User: The target is a beta-lactamase-inhibitor-like, PepSY-like domain-containing protein from Chitinophagaceae, possibly a single domain of it.

Target sequence: MKNVILTCIASLVVVAQLSAQQTGRPVITDNLQSMQMNALPVSKIHVKAMRDFLKRDKPAANAEWMIVENGFVVKYTDKNNSHCRSVYNSRGQFSYTIKQYYESNMPRDVRGMVKSQYYDFTITLVEEIITPLRPLVYVVHLEDANTLKNIRISDREMEVKDEYKRNWPK

Starting nanobody: EVQLVESGGGLVQPGGSLRLSCAASDYTLVGYPRGWYRQAPGKGREFVAAISPAGYTKYADSVKGRFTISRDNSKNTVYLQMNSLRAEDTAVYYCAAGSPARRSMDYWGQGTQVTVSS

Co-folded model of the target and the binder:
């Protein structure tokens, strides 16, 4: 279980940590405060993060910035219609990007690796994790009749990160 | 901040039909099981139907053959088609989403009222 943050970069865990660490202001639970966060004033450090973002990725439209306790988060849709989130630290330096998409947008070689071993599973979600100076990480969500799996792929190696028997509520 | 929003509830006569919708705000929920529960006045919340990310379904015995759960992942939306409605189907209907590992749902909508009455 090394790199739990990378392994557990499920959007929920990362967002919850960043939201709870909001910059000196209490975490606001409802719609008005979330809209204020999206419209927060621009600082020089925020501008540094925005400039890096535009060099790093070319958003289609609808980039939404939020100030959080330890930095900045931008949510956007990329040109391939992937749902994306980029995180910057409190100094405006890039931390990571998560891109979420379906099987149809998977890189062909990554899809081939998954299907070569899990051909009887359905690919239900793909998460692509981009971290500076590290290989790309893919987390591929798989399902068959009884089982759900999350597969981590990096450096052409696959490992099962999570495996669950489907439990229907009673 | 994950939100589930139900719609499509209302008043309908016995034997009628109604279609509930549940839109999710977070795209990650496409990879999660989704479900419908209901709560009649003075009763506990009970399971109605669930659907997996890949489309496998389960129904409560009381609704089998009358209700159909479906999902449209491109809209991040889950539906409950309710046919042959009966008075005992009257309840607040909640949509829900859970993590793949859990026997319970982690996220809940605010509910939509369904009333079956002549």
């Amino acid at each position: 279980m090394k790199n739990v943050i990378l392994t557990c970069i499920a959007s929920l865990v990362v967002v919850a940590q960043l939201s709870a660490q909001q910059t000196g202001r209490p975490v606001i639970t409802d719609n008005l405060q979330s809209m204020q966060m999206n419209a927060l004033p621009v600082s020089k450090i925020h501008v540094k993060a925005m400039r890096d973002f535009l060099k790093r990725d070319k958003p289609a439209a609808n980039a939404e910035w939020m100030i959080v306790e330890n930095g900045f988060v931008v949510k956007y849709t990329d040109k391939n219609n992937s749902h994306c989130r980029s995180v910057y630290n409190s100094r405006g330096q890039f931390s990571y990007t998560i891109k979420q998409y379906y099987e149809s947008n998977m890189p062909r070689d990554v899809r081939g690796m998954v299907k070569s071993q899990y051909y009887d599973f359905t690919i239900t979600l793909v998460e692509e994790i981009i971290t500076p100076l590290r290989p790309l990480v893919y987390v591929v969500h798989l399902e068959d009749a009884n089982t759900l799996k999350n597969i981590r792929i990096s450096d052409r190696e696959m490992e099962v990160k999570d495996e669950y028997k489907r439990n229907w509520p009673k | 901040e994950v939100q589930l929003v139900e719609s499509g509830g209302g008043l309908v006569q016995p034997g009628g039909s109604l279609r509930l919708s549940c839109a999710a705000s977070d795209y990650t929920l496409v990879g999660y099981p989704r479900g419908w529960y209901r709560q009649a006045p003075g009763k506990g919340r009970e399971f109605v139907a669930a659907i997996s990310p890949a489309g496998y379904t389960k129904y409560a015995d009381s609704v089998k053959g009358r209700f159909t759960i479906s999902r449209d992942n491109s809209k991040n939306t889950v539906y409950l088609q309710m046919n042959s409605l009966r008075a005992e189907d009257t309840a607040v209907y909640y949509c829900a989403a859970g993590s793949p590992a859990r026997r319970s749902m982690d996220y809940w909508g605010q509910g939509t009222q369904v009333t079956v009455s002549s």

Where is the site?

Model: It spans target strands bearing Thr124, Leu125, Glu143 and Leu148, nearby loops, and the tail from Arg166 to Lys170. Numbering runs sequentially along each chain, without an antibody scheme. All structures and outcomes here are computed predictions, untested by experiment. Each step is compared with the baseline, the best design so far.

User: What does the mutation P33I in CDR1 do?

Model: Predicted affinity rises, and this becomes the baseline. Pro33 has no stable contact, whereas Ile33 rests against target Arg166, Trp168 and Pro169. Its branched hydrocarbon probably suits the tail's nonpolar rings. The pose shifts, and binder Pro100 gains a backbone hydrogen bond with target Asn167.

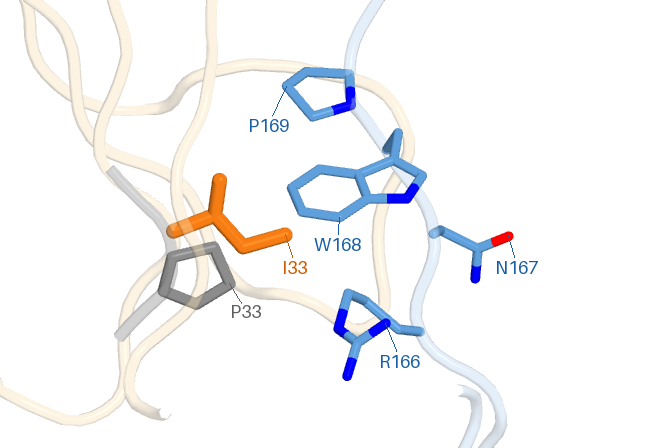
P33I, with the old side chain gray, the new one orange, and target Arg166, Asn167, Trp168 and Pro169 blue. These views use one predicted model apiece and draw its polar contacts as dashes; the description keeps to bonds found in a majority of the models.

User: How about S52I and P53E in CDR2, with P100E and S104T in CDR3?

Model: Predicted binding is far weaker, and no reliable pose emerges. In the baseline, Ser52 hydrogen-bonds to target Glu143, Pro53 meets target Thr124, and Pro100 lies against target Leu148 and Tyr164. Losing that hydroxyl and putting charge beside nonpolar groups could both hurt, but the causes cannot be separated.

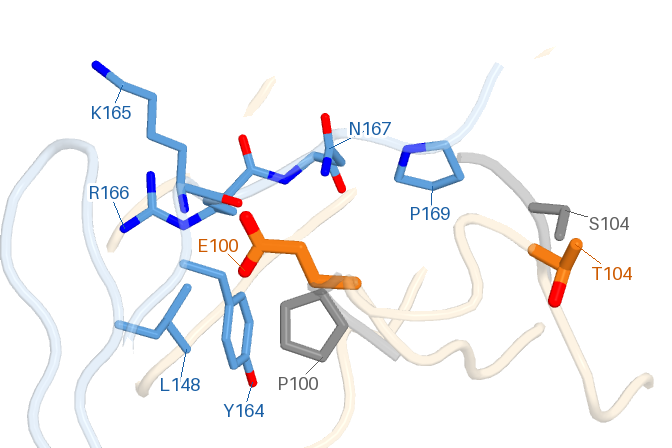
P100E and S104T laid onto the earlier pose, near target Leu148, Tyr164 and Pro169.

User: And Y27F, Y32G, A54G and R103K together?

Model: Computed binding is about level, so the baseline stays. Phe27 still touches target His83, and binder position 32 remains uninvolved. Gly54 loses alanine's packing but keeps the backbone hydrogen bond to target Glu143, while Lys103 reproduces arginine's contacts with target Asn167 and Lys170.

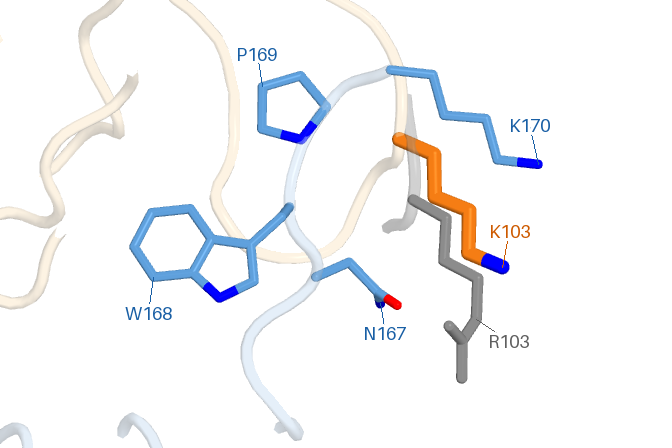
R103K beside target Asn167, Trp168, Pro169 and Lys170.

User: What happens with Y56F in CDR2?

Model: Predicted affinity hardly changes, and Tyr56 is retained. Phenylalanine covers the same target residues: Glu143, Asp144, Ala145, Arg166 and Trp168. Only the hydrogen bond to the Ala145 backbone disappears, suggesting that the ring matters more than its hydroxyl.

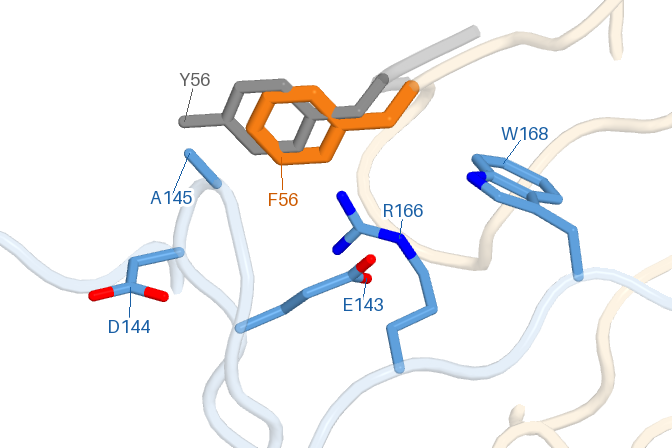
Y56F among target Glu143, Asp144, Ala145, Arg166 and Trp168.

User: What about Y32Q, P100L, R103W and Y107D?

Model: Predicted binding is much the same, and none is kept. In a shifted pose, Leu100 still meets target Leu148 but loses Tyr164 and the Asn167 backbone bond. Trp103 spreads along target Arg166 to Trp168 while giving up the Lys170 backbone bond, so gains may offset losses. Binder positions 32 and 107 make no lasting contact either way.

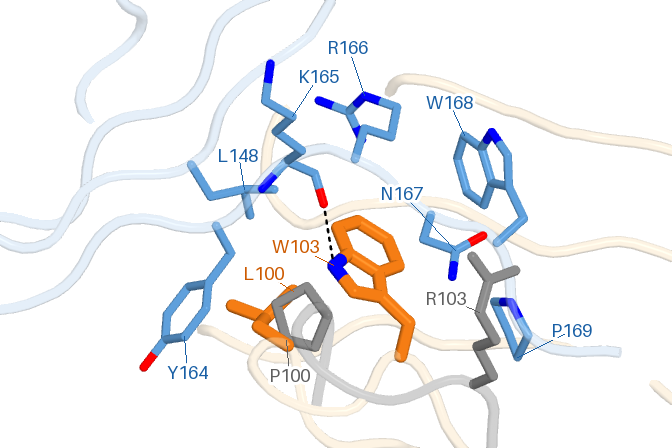
R103W and P100L near target Leu148, Arg166 and Trp168, with the old binder laid onto the new pose.

User: What comes of T28S and G31L in CDR1, plus R102G in CDR3?

Model: This variant is predicted to bind more tightly, and all three join Ile33 in the baseline. Where glycine offers no side chain, Leu31 reaches target Leu125 and His141. Binder positions 28 and 102 are marginal before and after. The pose adjusts, and framework Tyr37 gains a hydrogen bond to the backbone of target Pro169. Leucine's nonpolar packing is a plausible cause, though this step does not isolate it.

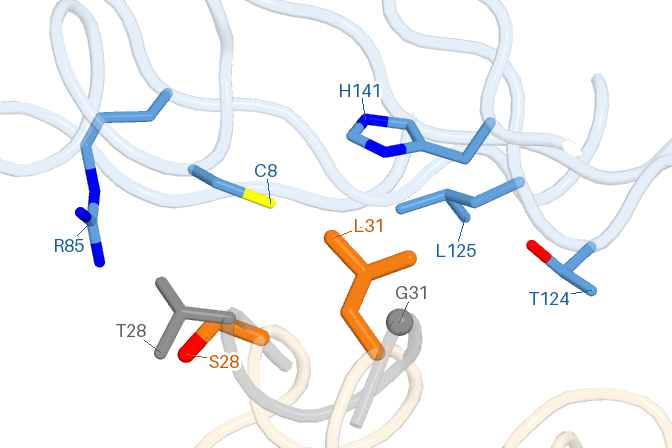
G31L and T28S with target Arg85, Thr124, Leu125 and His141.

User: How do Y27L, I33M, A54H and Y56K fare?

Model: Computed binding goes down sharply, leaving no trustworthy pose. All four replace interface residues, including Tyr27 against target His83, Gln100 and Tyr102, and Ile33 against the tail. Histidine may crowd alanine's place at target Thr122, and Lys56 swaps a ring for positive charge near target Arg166. Any could contribute.

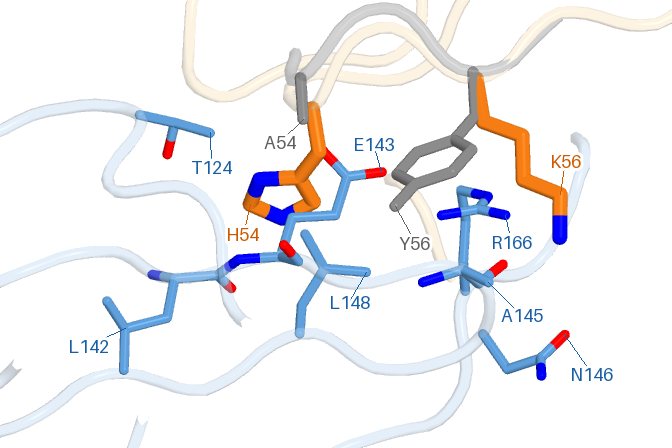
Y56K and A54H laid onto the earlier pose, by target Glu143, Ala145 and Arg166.

User: And Y27F, A54L and G102N?

Model: Predicted affinity falls steeply. Phe27 keeps its packing but cannot hydrogen-bond to target Tyr102, and Asn102 only grazes target Asn167. Leu54 reaches target Thr124 but loses the backbone bond to Glu143, while binder Pro53 leaves that threonine as the pose moves. Since Y27F is tolerated in an earlier combination, bulk at 54 is the likelier cause.

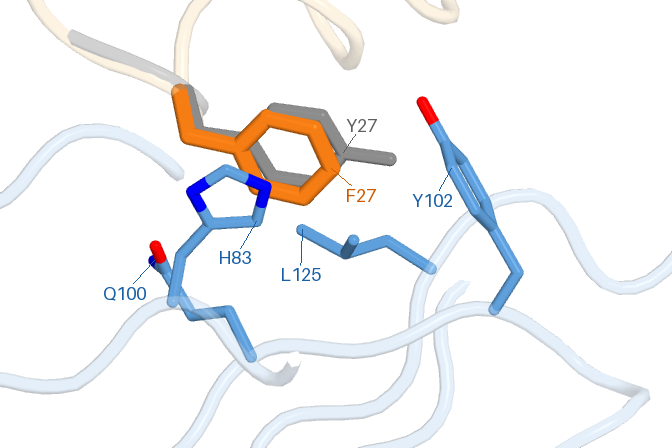
Y27F near target His83, Gln100, Tyr102 and Leu125, with the old binder laid onto the new pose.

User: What does I51R in CDR2 do alone?

Model: It leaves predicted binding essentially unchanged, so the baseline holds. Either side chain only brushes target Trp168. The pose shifts and binder Asp26 forms a salt bridge with target Lys75, without evident benefit.

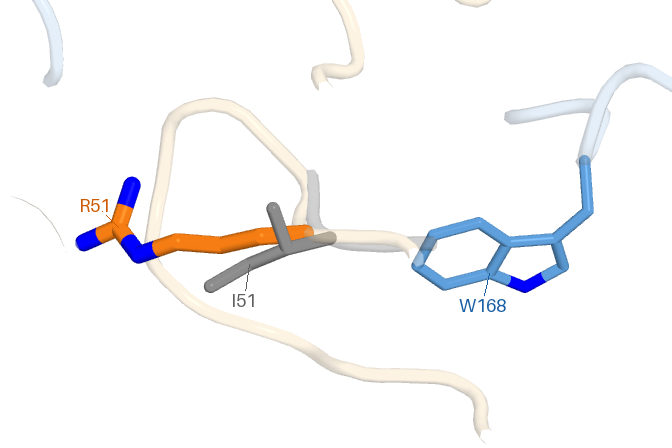
I51R beside target Trp168.

User: And V30L in CDR1?

Model: Computed binding holds steady, and Val30 stays. Valine touches target Tyr102 and Leu125, whereas leucine keeps only Tyr102, so this position seems to allow some variation in nonpolar shape.

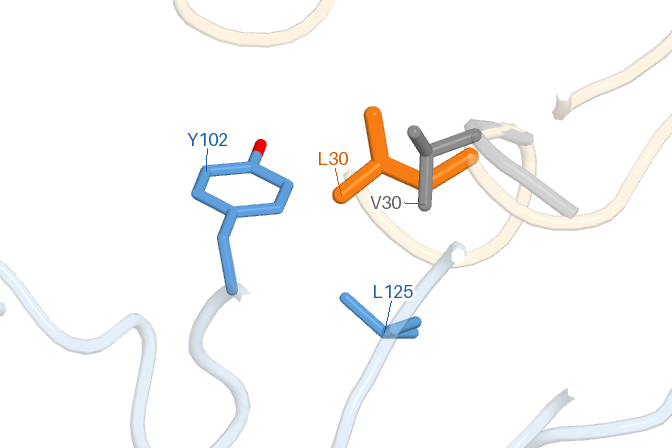
V30L with target Tyr102 and Leu125.

User: What about L31I, S52H, S99N and R103E?

Model: The set is predicted to impair binding severely, and the nanobody cannot be placed with confidence. In the baseline, Leu31 meets target Leu125 and His141, Ser99 is peripheral, and Arg103 pairs its backbone with target Lys170. Histidine may not fit where Ser52 bonds to target Glu143, but the reshaped residue 31 or reversed charge at 103 could also matter.

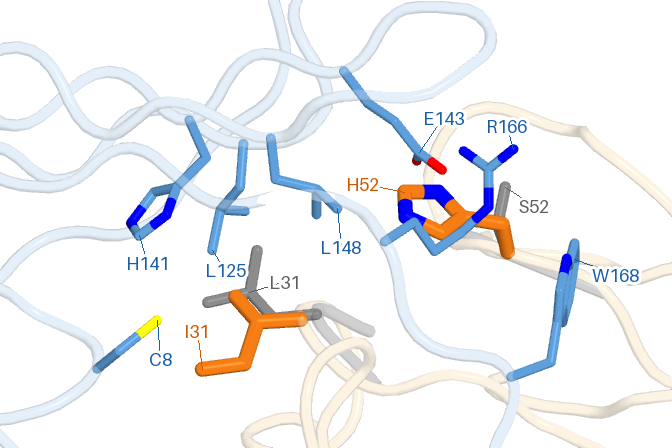
L31I and S52H laid onto the earlier pose, near target Leu125, His141, Glu143 and Trp168.

User: What is the effect of Y56D?

Model: The nanobody is predicted to bind far more weakly. Asp56 forms a salt bridge with target Arg166 and still touches Trp168, but loses most of the ring's packing and sits near the like-charged Glu143. Binder Tyr37 also loses its bond to target Pro169. Given that phenylalanine is tolerated, this patch appears to prefer a broad, uncharged surface.

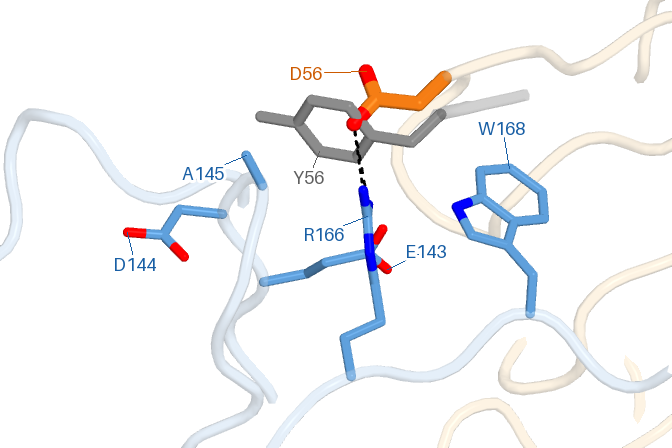
Y56D among target Glu143, Ala145, Arg166 and Trp168.

User: How about L31G, I33P, K58Y and M105P?

Model: Predicted binding is much weaker. Two of these restore starting residues: Gly31 scarcely reaches target Leu125 and His141, and Pro33 meets target Leu148 and Trp168 in a shifted pose but misses Arg166 and Pro169. Tyr58 loses lysine's contact with target Trp168, and Pro105 loses methionine's with target Pro169. The loss probably reflects thinner packing on both strands and tail.

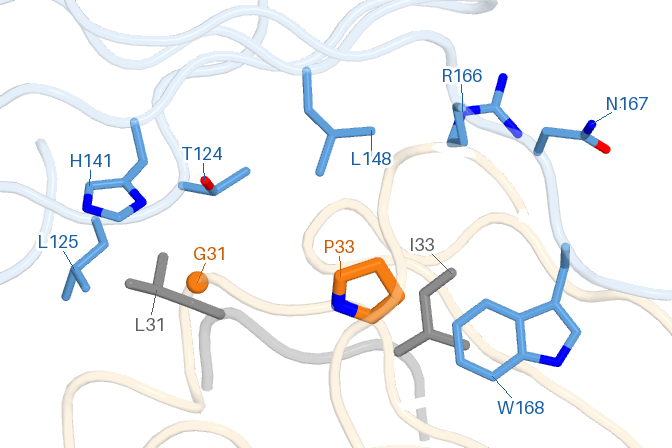
I33P and L31G with target Leu125, His141, Leu148 and Trp168.

User: And V30L, Y56I and P100R?

Model: Computed binding drops a long way. Of tyrosine's target partners, Ile56 retains only Trp168. Arg100 stays on target Leu148 and hydrogen-bonds to Asn150, but gives up the Asn167 backbone bond. V30L alone is neutral, which points toward the other two mutations without distinguishing them.

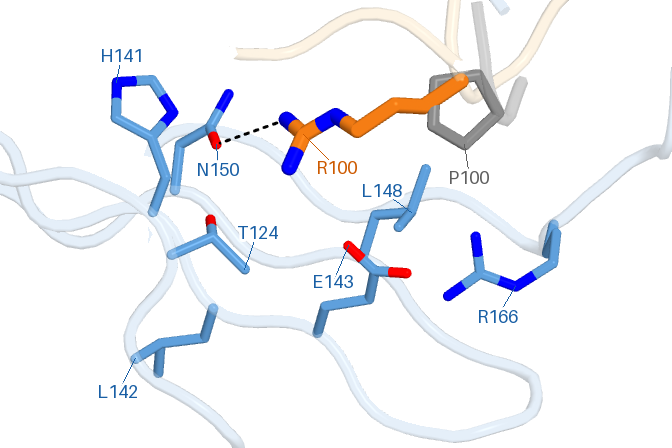
P100R near target Glu143, Leu148 and Asn150.

User: What do L29I, I51R, A101T and S104R do?

Model: Together they are predicted to improve binding, and all four are carried forward. The contacts do not explain why. Ile29 stays off the target, Thr101 meets target Tyr164 as alanine does, and Arg51 and Arg104 only skim the tail, like their predecessors. Binder Leu31 adds target Thr124, but some hydrogen bonds elsewhere disappear.

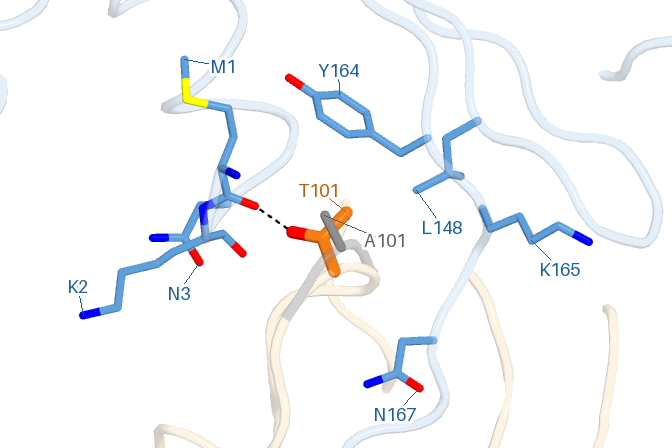
A101T near target Leu148, Tyr164, Lys165 and Asn167.

User: Which design is best overall?

Model: That last one, carrying T28S, L29I, G31L, P33I, I51R, A101T, R102G and S104R. Its predicted binding is far stronger than the starting nanobody's, and its interface is modelled with confidence.

Final sequence: EVQLVESGGGLVQPGGSLRLSCAASDYSIVLYIRGWYRQAPGKGREFVAARSPAGYTKYADSVKGRFTISRDNSKNTVYLQMNSLRAEDTAVYYCAAGSPTGRRMDYWGQGTQVTVSS

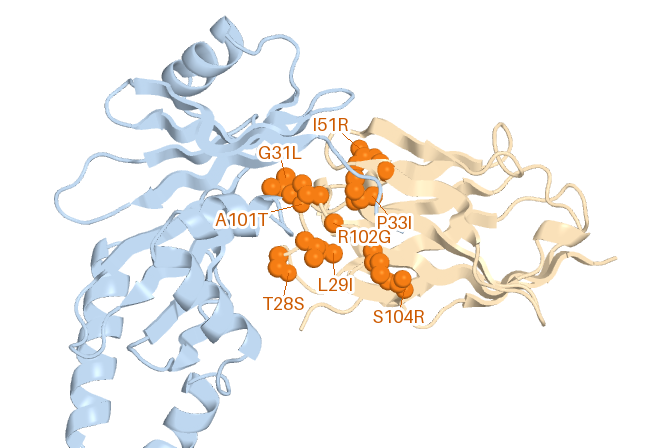
The final complex, with the target pale blue, the binder pale orange and side chains that differ from the start as orange spheres.

User: So what does this target want from a binder?

Model: The predictions favor nonpolar CDR1 side chains on two patches: Ile33 on the target's Arg166, Trp168 and Pro169, and probably Leu31 on its Leu125 and His141. In CDR2 they favor an aromatic ring at 56, either tyrosine or phenylalanine. Combined mutations also suggest keeping 52 and 54 small, with serine's hydroxyl and the backbone of 54 bonding to target Glu143. Along the tail, the best model has hydrogen bonds from binder Tyr37 and the CDR3 backbone, with Met105 resting on target Pro169.

The clearest thing to avoid is aspartate at 56, despite its salt bridge. With less certainty, the predictions also disfavor other nonaromatic residues there, bulk at 52 or 54, and charge at 100.